# Shaping a minibinder against a Streptomyces DUF4351 protein

The target was a DUF4351 domain-containing protein from Streptomyces, possibly a single domain of it. Its largely helical binding site combined hydrophobic patches with arginines and acidic residues. All structures and effects on binding described here were computed, and none was measured.

Target sequence: MGTGLRHFRGFVAESFRDEGRVEGRAEDILRILDLRGVPVPEAARQRVSACTDLAVLDVWFERAVTAPSADAVFGDG

Starting minibinder, 85 residues: MSKKEKKKLETIKIIIFLIAGRYFRDNKEYSEEEAYEKLEKIYEELEKAESLEELEKIVKEWMPDKFDMYEKLVEAIDNSPKFKN

Computed backbone of the complex, before any changes:
Amino acid sequence: MGTGLRHFRGFVAESFRDEGRVEGRAEDILRILDLRGVPVPEAARQRVSACTDLAVLDVWFERAVTAPSADAVFGDG
Amino acid sequence: MSKKEKKKLETIKIIIFLIAGRYFRDNKEYSEEEAYEKLEKIYEELEKAESLEELEKIVKEWMPDKFDMYEKLVEAIDNSPKFKN
């Protein structure tokens, strides 16, 4: 019920704020993986949440859209 | 349209909307207000869309350099156990 596009309108508008820009990108990465049904181990969740580099988070965000696993988001290997 | 197909379409809409939020916000050519106005317009188009073909047109219109990402997203969703069968 709360997974429709309308429900996410407020979340995206909130991500426009300058404050919390790093946190917002990290949360969006995790949201995309959850929406896609990609399992996210706690270690991976913490790695995303701890990152403060917006350029790195941008790379991870784009990967999260299509990655087959949480590890693939980070490019390990 | 089946329940799984409706959920697939809705999930893709949400992810497109998340991408658009960053796409418009990160564009240095737009003020924050201009980016928000664009985000509201794409939201309205996404809400009305009833097919993947319509979503494709929306992505091409608003974020043409993200079309490759859109195609790969659709493929990933089609292959996801969450949405299969």
């Amino acid at each position: 019920m709360g997974t429709g596009l309308r429900h996410f309108r407020g979340f995206v508008a909130e991500s426009f704020r300058d404050e919390g820009r790093v946190e917002g990108r990290a949360e969006d990465i995790l949201r995309i993986l959850d929406l896609r049904g990609v399992p996210v181990p706690e270690a991976a969740r913490q790695r995303v949440s701890a990152c403060t580099d917006l350029a790195v988070l941008d790379v991870w965000f784009e990967r999260a859209v299509t990655a087959p696993s949480a590890d693939a988001v980070f490019g390990d290997g | 349209m089946s329940k799984k197909e409706k959920k697939k379409l809705e999930t893709i809409k949400i992810i497109i909307f998340l991408i658009a939020g960053r796409y418009f916000r990160d564009n240095k050519e737009y003020s924050e207000e201009e980016a928000y106005e664009k985000l509201e317009k794409i939201y309205e188009e996404l809400e009305k869309a009833e097919s993947l073909e319509e979503l494709e047109k929306i992505v091409k219109e608003w974020m043409p350099d993200k079309f490759d990402m859109y195609e790969k997203l659709v493929e990933a969703i089609d292959n996801s156990p969450k949405f299969k069968n």

Residues below belong to the binder unless labelled as the target's. Helix 1 supplied much of the starting interface: I15 lay against target I32, L35 and R36, I19 met target F61 and V65, and R22, R25 and D26 faced a charged region. Helices 2 and 4 and the C-terminal loop added further contacts. Each variant was built on the best design so far, called the current lead.

## 1. L39H and K72G

When L39H and K72G were introduced, predicted binding improved. In helix 2, histidine kept leucine's contact with target V12. In helix 4, glycine gave up most of lysine's contact with target T66. An unfavorable approach between R22 and target R25 also disappeared, which may have helped, although the mutated sites themselves offered little explanation. Both mutations were carried forward.

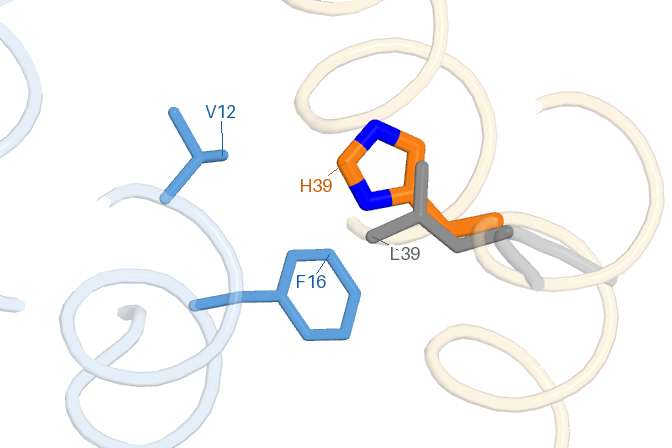
L39H beside target V12 and F16, with the old side chain gray, the new one orange and target residues blue. In every panel, a dashed line is a polar contact in that particular model; the discussion ignores those that don't recur across predictions.

## 2. I15F and F17L

In this binder, I15F with F17L sharply reduced predicted binding. In the current lead, I15 sat among target I32, L35 and R36, while F17 covered target L5, R9 and V12. The variant could not be placed reliably on the target, so crowding at position 15 and lost aromatic surface at 17 remained conjectures. The pair was discarded.

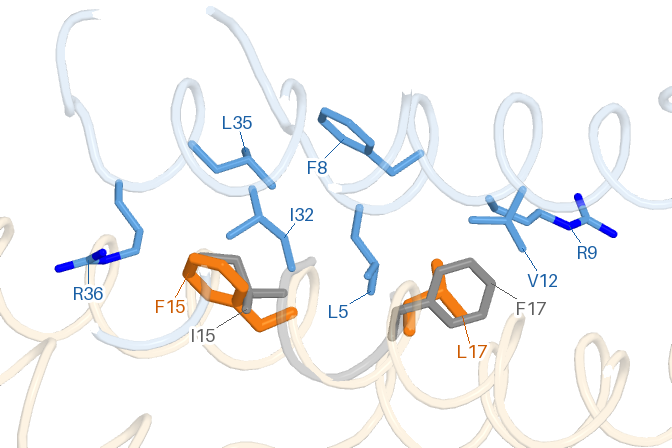
I15F and F17L with target L5, R9, V12, I32, L35 and R36.

## 3. E10G and I15G

Predicted affinity for the E10G and I15G variant went down. Position 10 lost its contact with target G4 and its hydrogen bond to the target L5 backbone, G15 only grazed target I32 and L35, and the binder shifted. Glycine offers no side chain to bury and tends to destabilize helices, and either effect could have contributed. The current lead stood.

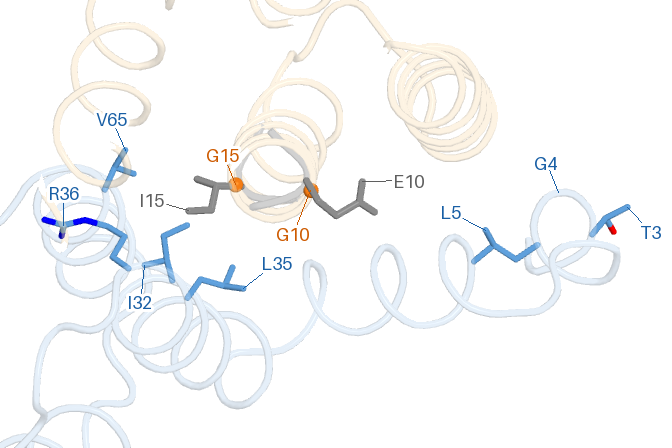
E10G and I15G with target G4, L5, I32, L35 and R36.

## 4. L18P, R25M, E32H and A35T

With L18P, R25M, E32H and A35T introduced, modelled binding weakened greatly. Position 18 left target I32 for target F8. M25 and T35 preserved contact with target F16, and H32 engaged that ring more fully than glutamate had. Proline, which lacks the amide hydrogen needed for helical hydrogen bonding, was a plausible cause within helix 1, but it was not tested alone. None was kept.

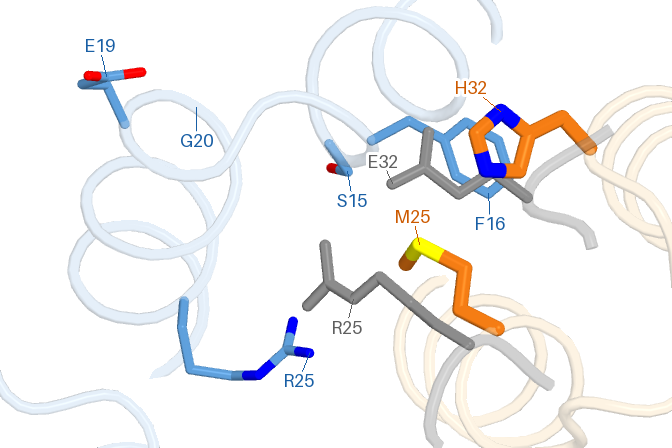
R25M and E32H near target S15 and F16.

## 5. K13L and I15F

Together, K13L and I15F greatly reduced computed binding. L13 rested on target L5, which lysine had only brushed, and F15 reached target V65 as well as isoleucine's former partners. However, I14 lost target G4 and L5, and E10 lost its hydrogen bond. The larger ring may have gained contact at its neighbors' expense. Both mutations were dropped.

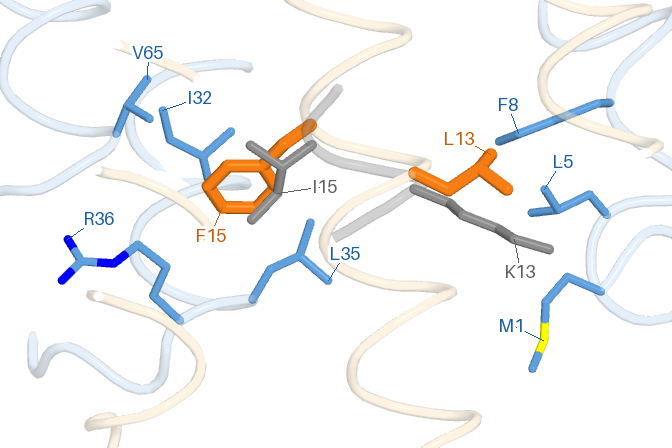
K13L and I15F with target L5, I32, L35, R36 and V65.

## 6. I14V and R25E

Predicted affinity for the I14V and R25E variant stayed about the same. The smaller valine still reached target G4, L5, F8 and L35. E25 exchanged contact with target F16 for a hydrogen bond to target S15 and a salt bridge to target R21, while R22 lost its salt bridge to target E62. Gains and losses may have cancelled, and the current lead was retained.

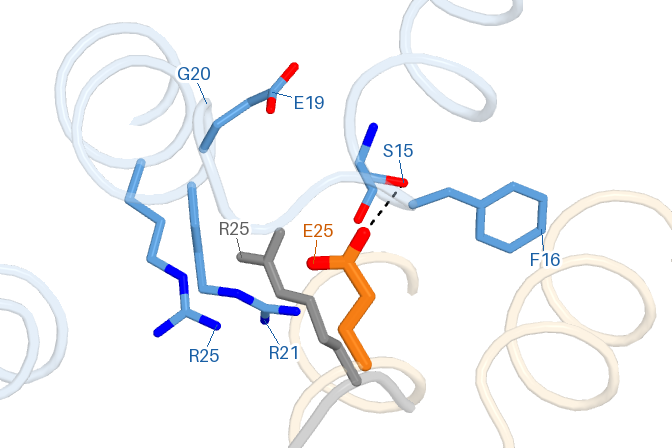
R25E with target S15, F16 and R21.

## 7. K13Q and I15M

When K13Q and I15M were introduced, predicted binding became much weaker. Q13, like lysine, made only glancing contact. M15 kept isoleucine's partners and extended to target V65, but E10 lost its hold on target G4 and L5. The resemblance to variant 5 suggested that a longer reach at position 15 was no substitute for isoleucine's compact shape. Neither mutation was kept.

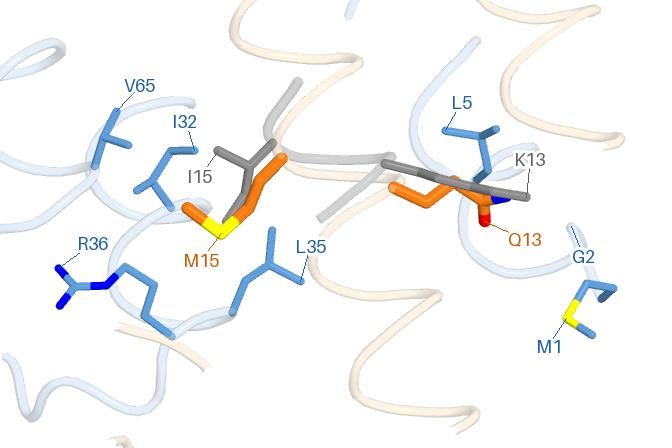
K13Q and I15M with target L5, I32, L35, R36 and V65.

## 8. I14E and G72E

In this binder, I14E with G72E reduced modelled binding. E14 formed a salt bridge to target R31 and retained target F8 and L35, but both it and E10 lost target G4 and L5. E72, like glycine, scarcely reached target T66. The new charge pair apparently did not offset the other changes, and the variant was set aside.

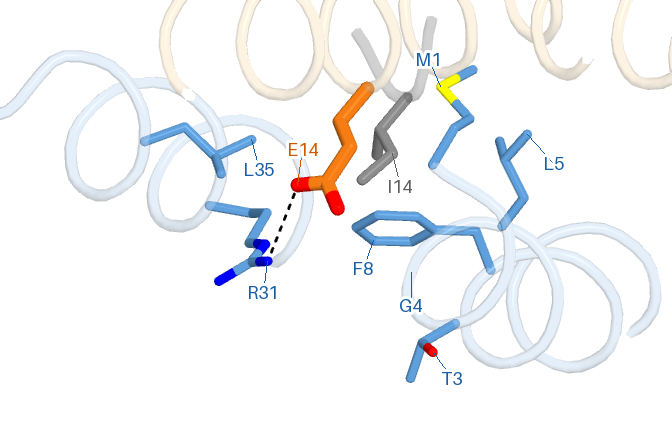
I14E with target G4, L5, F8, R31 and L35.

## 9. I14E, R22Q, D26N and Y30L

Predicted affinity for the variant combining I14E, R22Q, D26N and Y30L went up. E14 again paired with target R31. Q22 gave up arginine's salt bridge to target E62 but stayed against target F61 and hydrogen-bonded to the side chain and backbone of target D58. N26 replaced aspartate's repulsion from that same acid with a hydrogen bond. Loop position 30 had no persistent contact before or after.

Because I14E had also appeared in an unsuccessful variant, its partners probably mattered, with neutral amides plausibly suiting a surface of mixed charge. All four mutations entered the current lead.

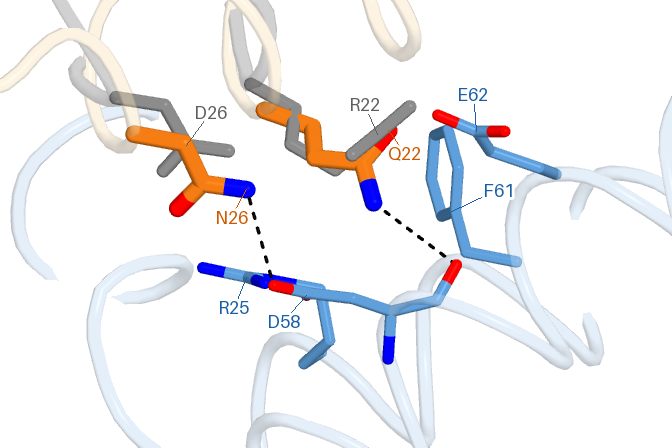
R22Q and D26N with target R25, D58, F61 and E62.

## 10. I19V, K66R, L73Y and K82I

Once I19V, K66R, L73Y and K82I were introduced, computed binding weakened severely. V19 still met target F61 and V65, R66 still paired with target E62, and Y73 remained on target V65. I82, however, lost lysine's hydrogen bonds to the backbone of target D34 and L35, and S80 and Q22 also lost hydrogen bonds. Altered packing and a loosened loop may both have contributed. The current lead was unchanged.

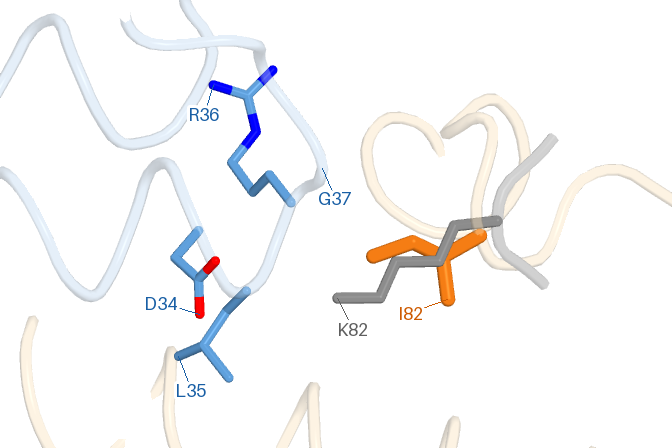
K82I near target D34, L35, R36 and G37, with the old binder laid onto the new pose.

## 11. Q22V, R25L, A35I and L73F

The combination of Q22V, R25L, A35I and L73F reduced predicted binding. V22 lay against target R25 and F61 but could not reproduce glutamine's hydrogen bonds to target D58. L25 and I35 stayed on target F16 and F73 on target V65, while I15 lost target I32. Extra hydrophobic surface seemed a poor exchange for these interactions, and the variant was discarded.

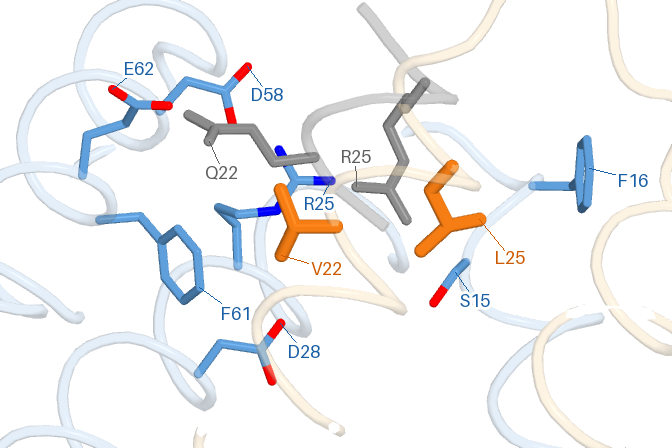
Q22V and R25L with target S15, F16, R25, D58 and F61.

## 12. T11H, I15L, R25N and K66H

Expected affinity for the T11H, I15L, R25N and K66H variant fell. H11 and L15 kept their predecessors' partners, and N25 gained hydrogen bonds to target S15, R21 and R25. H66 lost the salt bridge to target E62, consistent with histidine being shorter than lysine and mostly uncharged. That loss, or leucine's different branching, may have outweighed the new bonds. Nothing was carried forward.

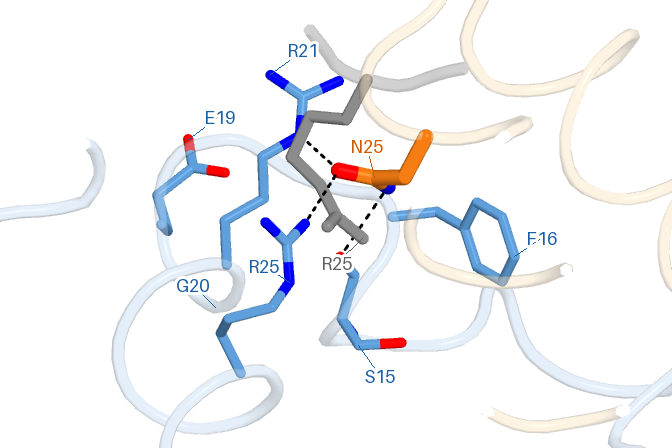
R25N with target S15, F16, R21 and R25.

## 13. M69L and K82T

When M69L and K82T were introduced, predicted binding stayed about the same. Leucine preserved methionine's contacts with target E62 and V65. T82 lost the hydrogen bonds to the backbone of target D34 and L35, suggesting that their loss alone did not explain variant 10. The current lead remained in place.

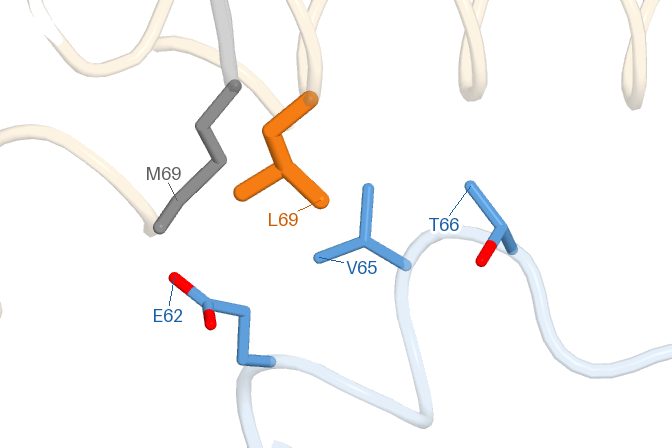
M69L with target E62, V65 and T66.

## 14. R25G and D65E

In this binder, R25G with D65E boosted modelled binding. The binder's arginine had touched target F16 but also lay near the like-charged target R25. Glycine removed that repulsion and made a backbone hydrogen bond to target R21, while Q22 gained a hydrogen bond to target E62. Loop position 65 made no lasting contact in either form, so R25G was the likelier contributor, though it was not isolated. Both joined the current lead.

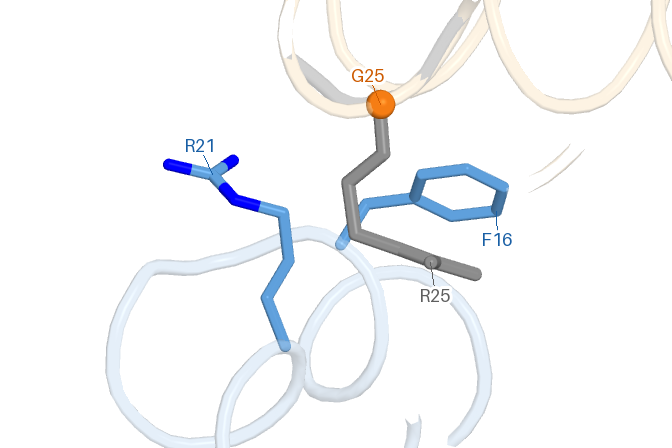
R25G near target F16 and R21, with the old binder laid onto the new pose.

## 15. I15D, M69F, G72I and L73W

Predicted affinity for the I15D, M69F, G72I and L73W variant dropped steeply. No reliable bound arrangement emerged, so any explanation was tentative. Aspartate put a charge where isoleucine had met target I32 and L35, and the bulkier helix 4 residues may have crowded target V65 and T66. All were discarded.

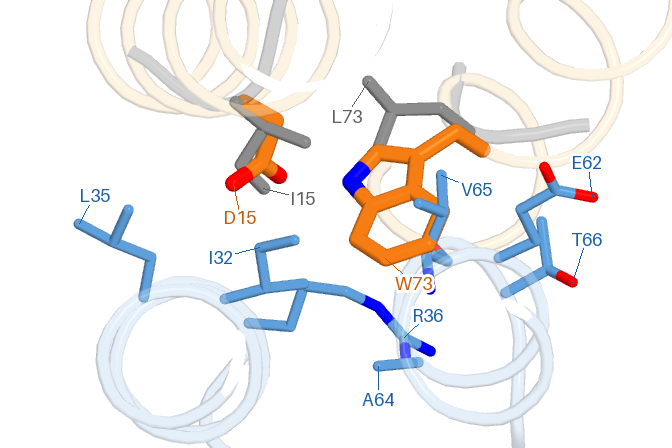
I15D and L73W near target I32, L35, R36 and V65, with the variant laid onto the earlier design's pose.

## 16. E14R, I19L, G21S and N26D

With E14R, I19L, G21S and N26D introduced, computed binding weakened. R14 touched target F8 and L35 but lost the salt bridge to target R31. L19 left target V65 and only skimmed target F61, and S21 added faint contacts where glycine had no steady ones. D26 paired with target R21 and R25 but again faced the like charge of target D58. Any of these costs could have mattered, and none of the mutations was kept.

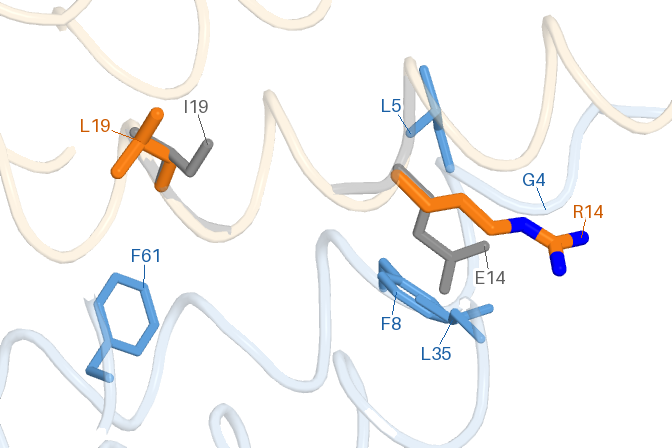
E14R and I19L near target F8, L35 and F61, with the old binder laid onto the new pose.

## The resulting design

Variant 14 was the best overall, with predicted binding far better than that of the starting design and a confidently modelled interface. It carried I14E, R22Q, R25G, D26N, Y30L, L39H, D65E and K72G.

Final sequence: MSKKEKKKLETIKEIIFLIAGQYFGNNKELSEEEAYEKHEKIYEELEKAESLEELEKIVKEWMPEKFDMYEGLVEAIDNSPKFKN

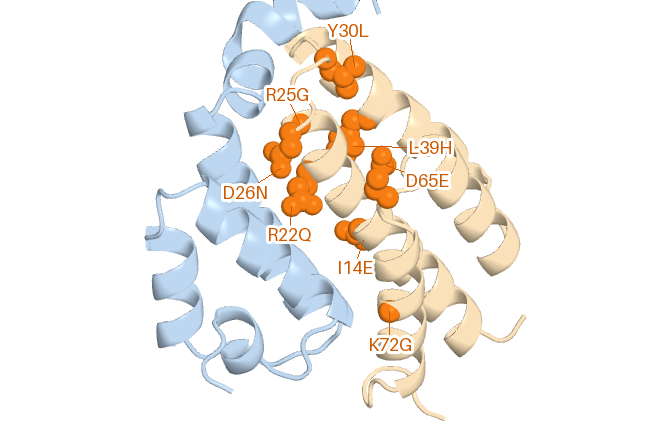
The final complex, with the target pale blue, the binder pale orange and side chains that differ from the start shown as orange spheres.

## What this target wants from a binder

The predictions favored a compact aliphatic core: I15 against target I32, L35 and R36, L18 against target R31 and I32, I19 against target F61 and V65, and L73 with methionine or leucine at 69 beside target V65. Helix 2 covered target F16 through E32, A35 and Y36.

Around that core, they favored glutamate at 14 facing target R31 when accompanied by neutral amides at 22 and 26 near target D58. The best model also had glycine at 25 beside the target's arginines and lysine at 66 paired with target E62.

Every replacement of I15 accompanied weaker predicted binding, as did replacements of I19, aromatics at 73 and proline at 18. Because mutations always came in groups, these were patterns to avoid rather than isolated effects. Added bulk or extra hydrogen bonds did not by themselves ensure a better prediction, and every improvement left the aliphatic core unchanged.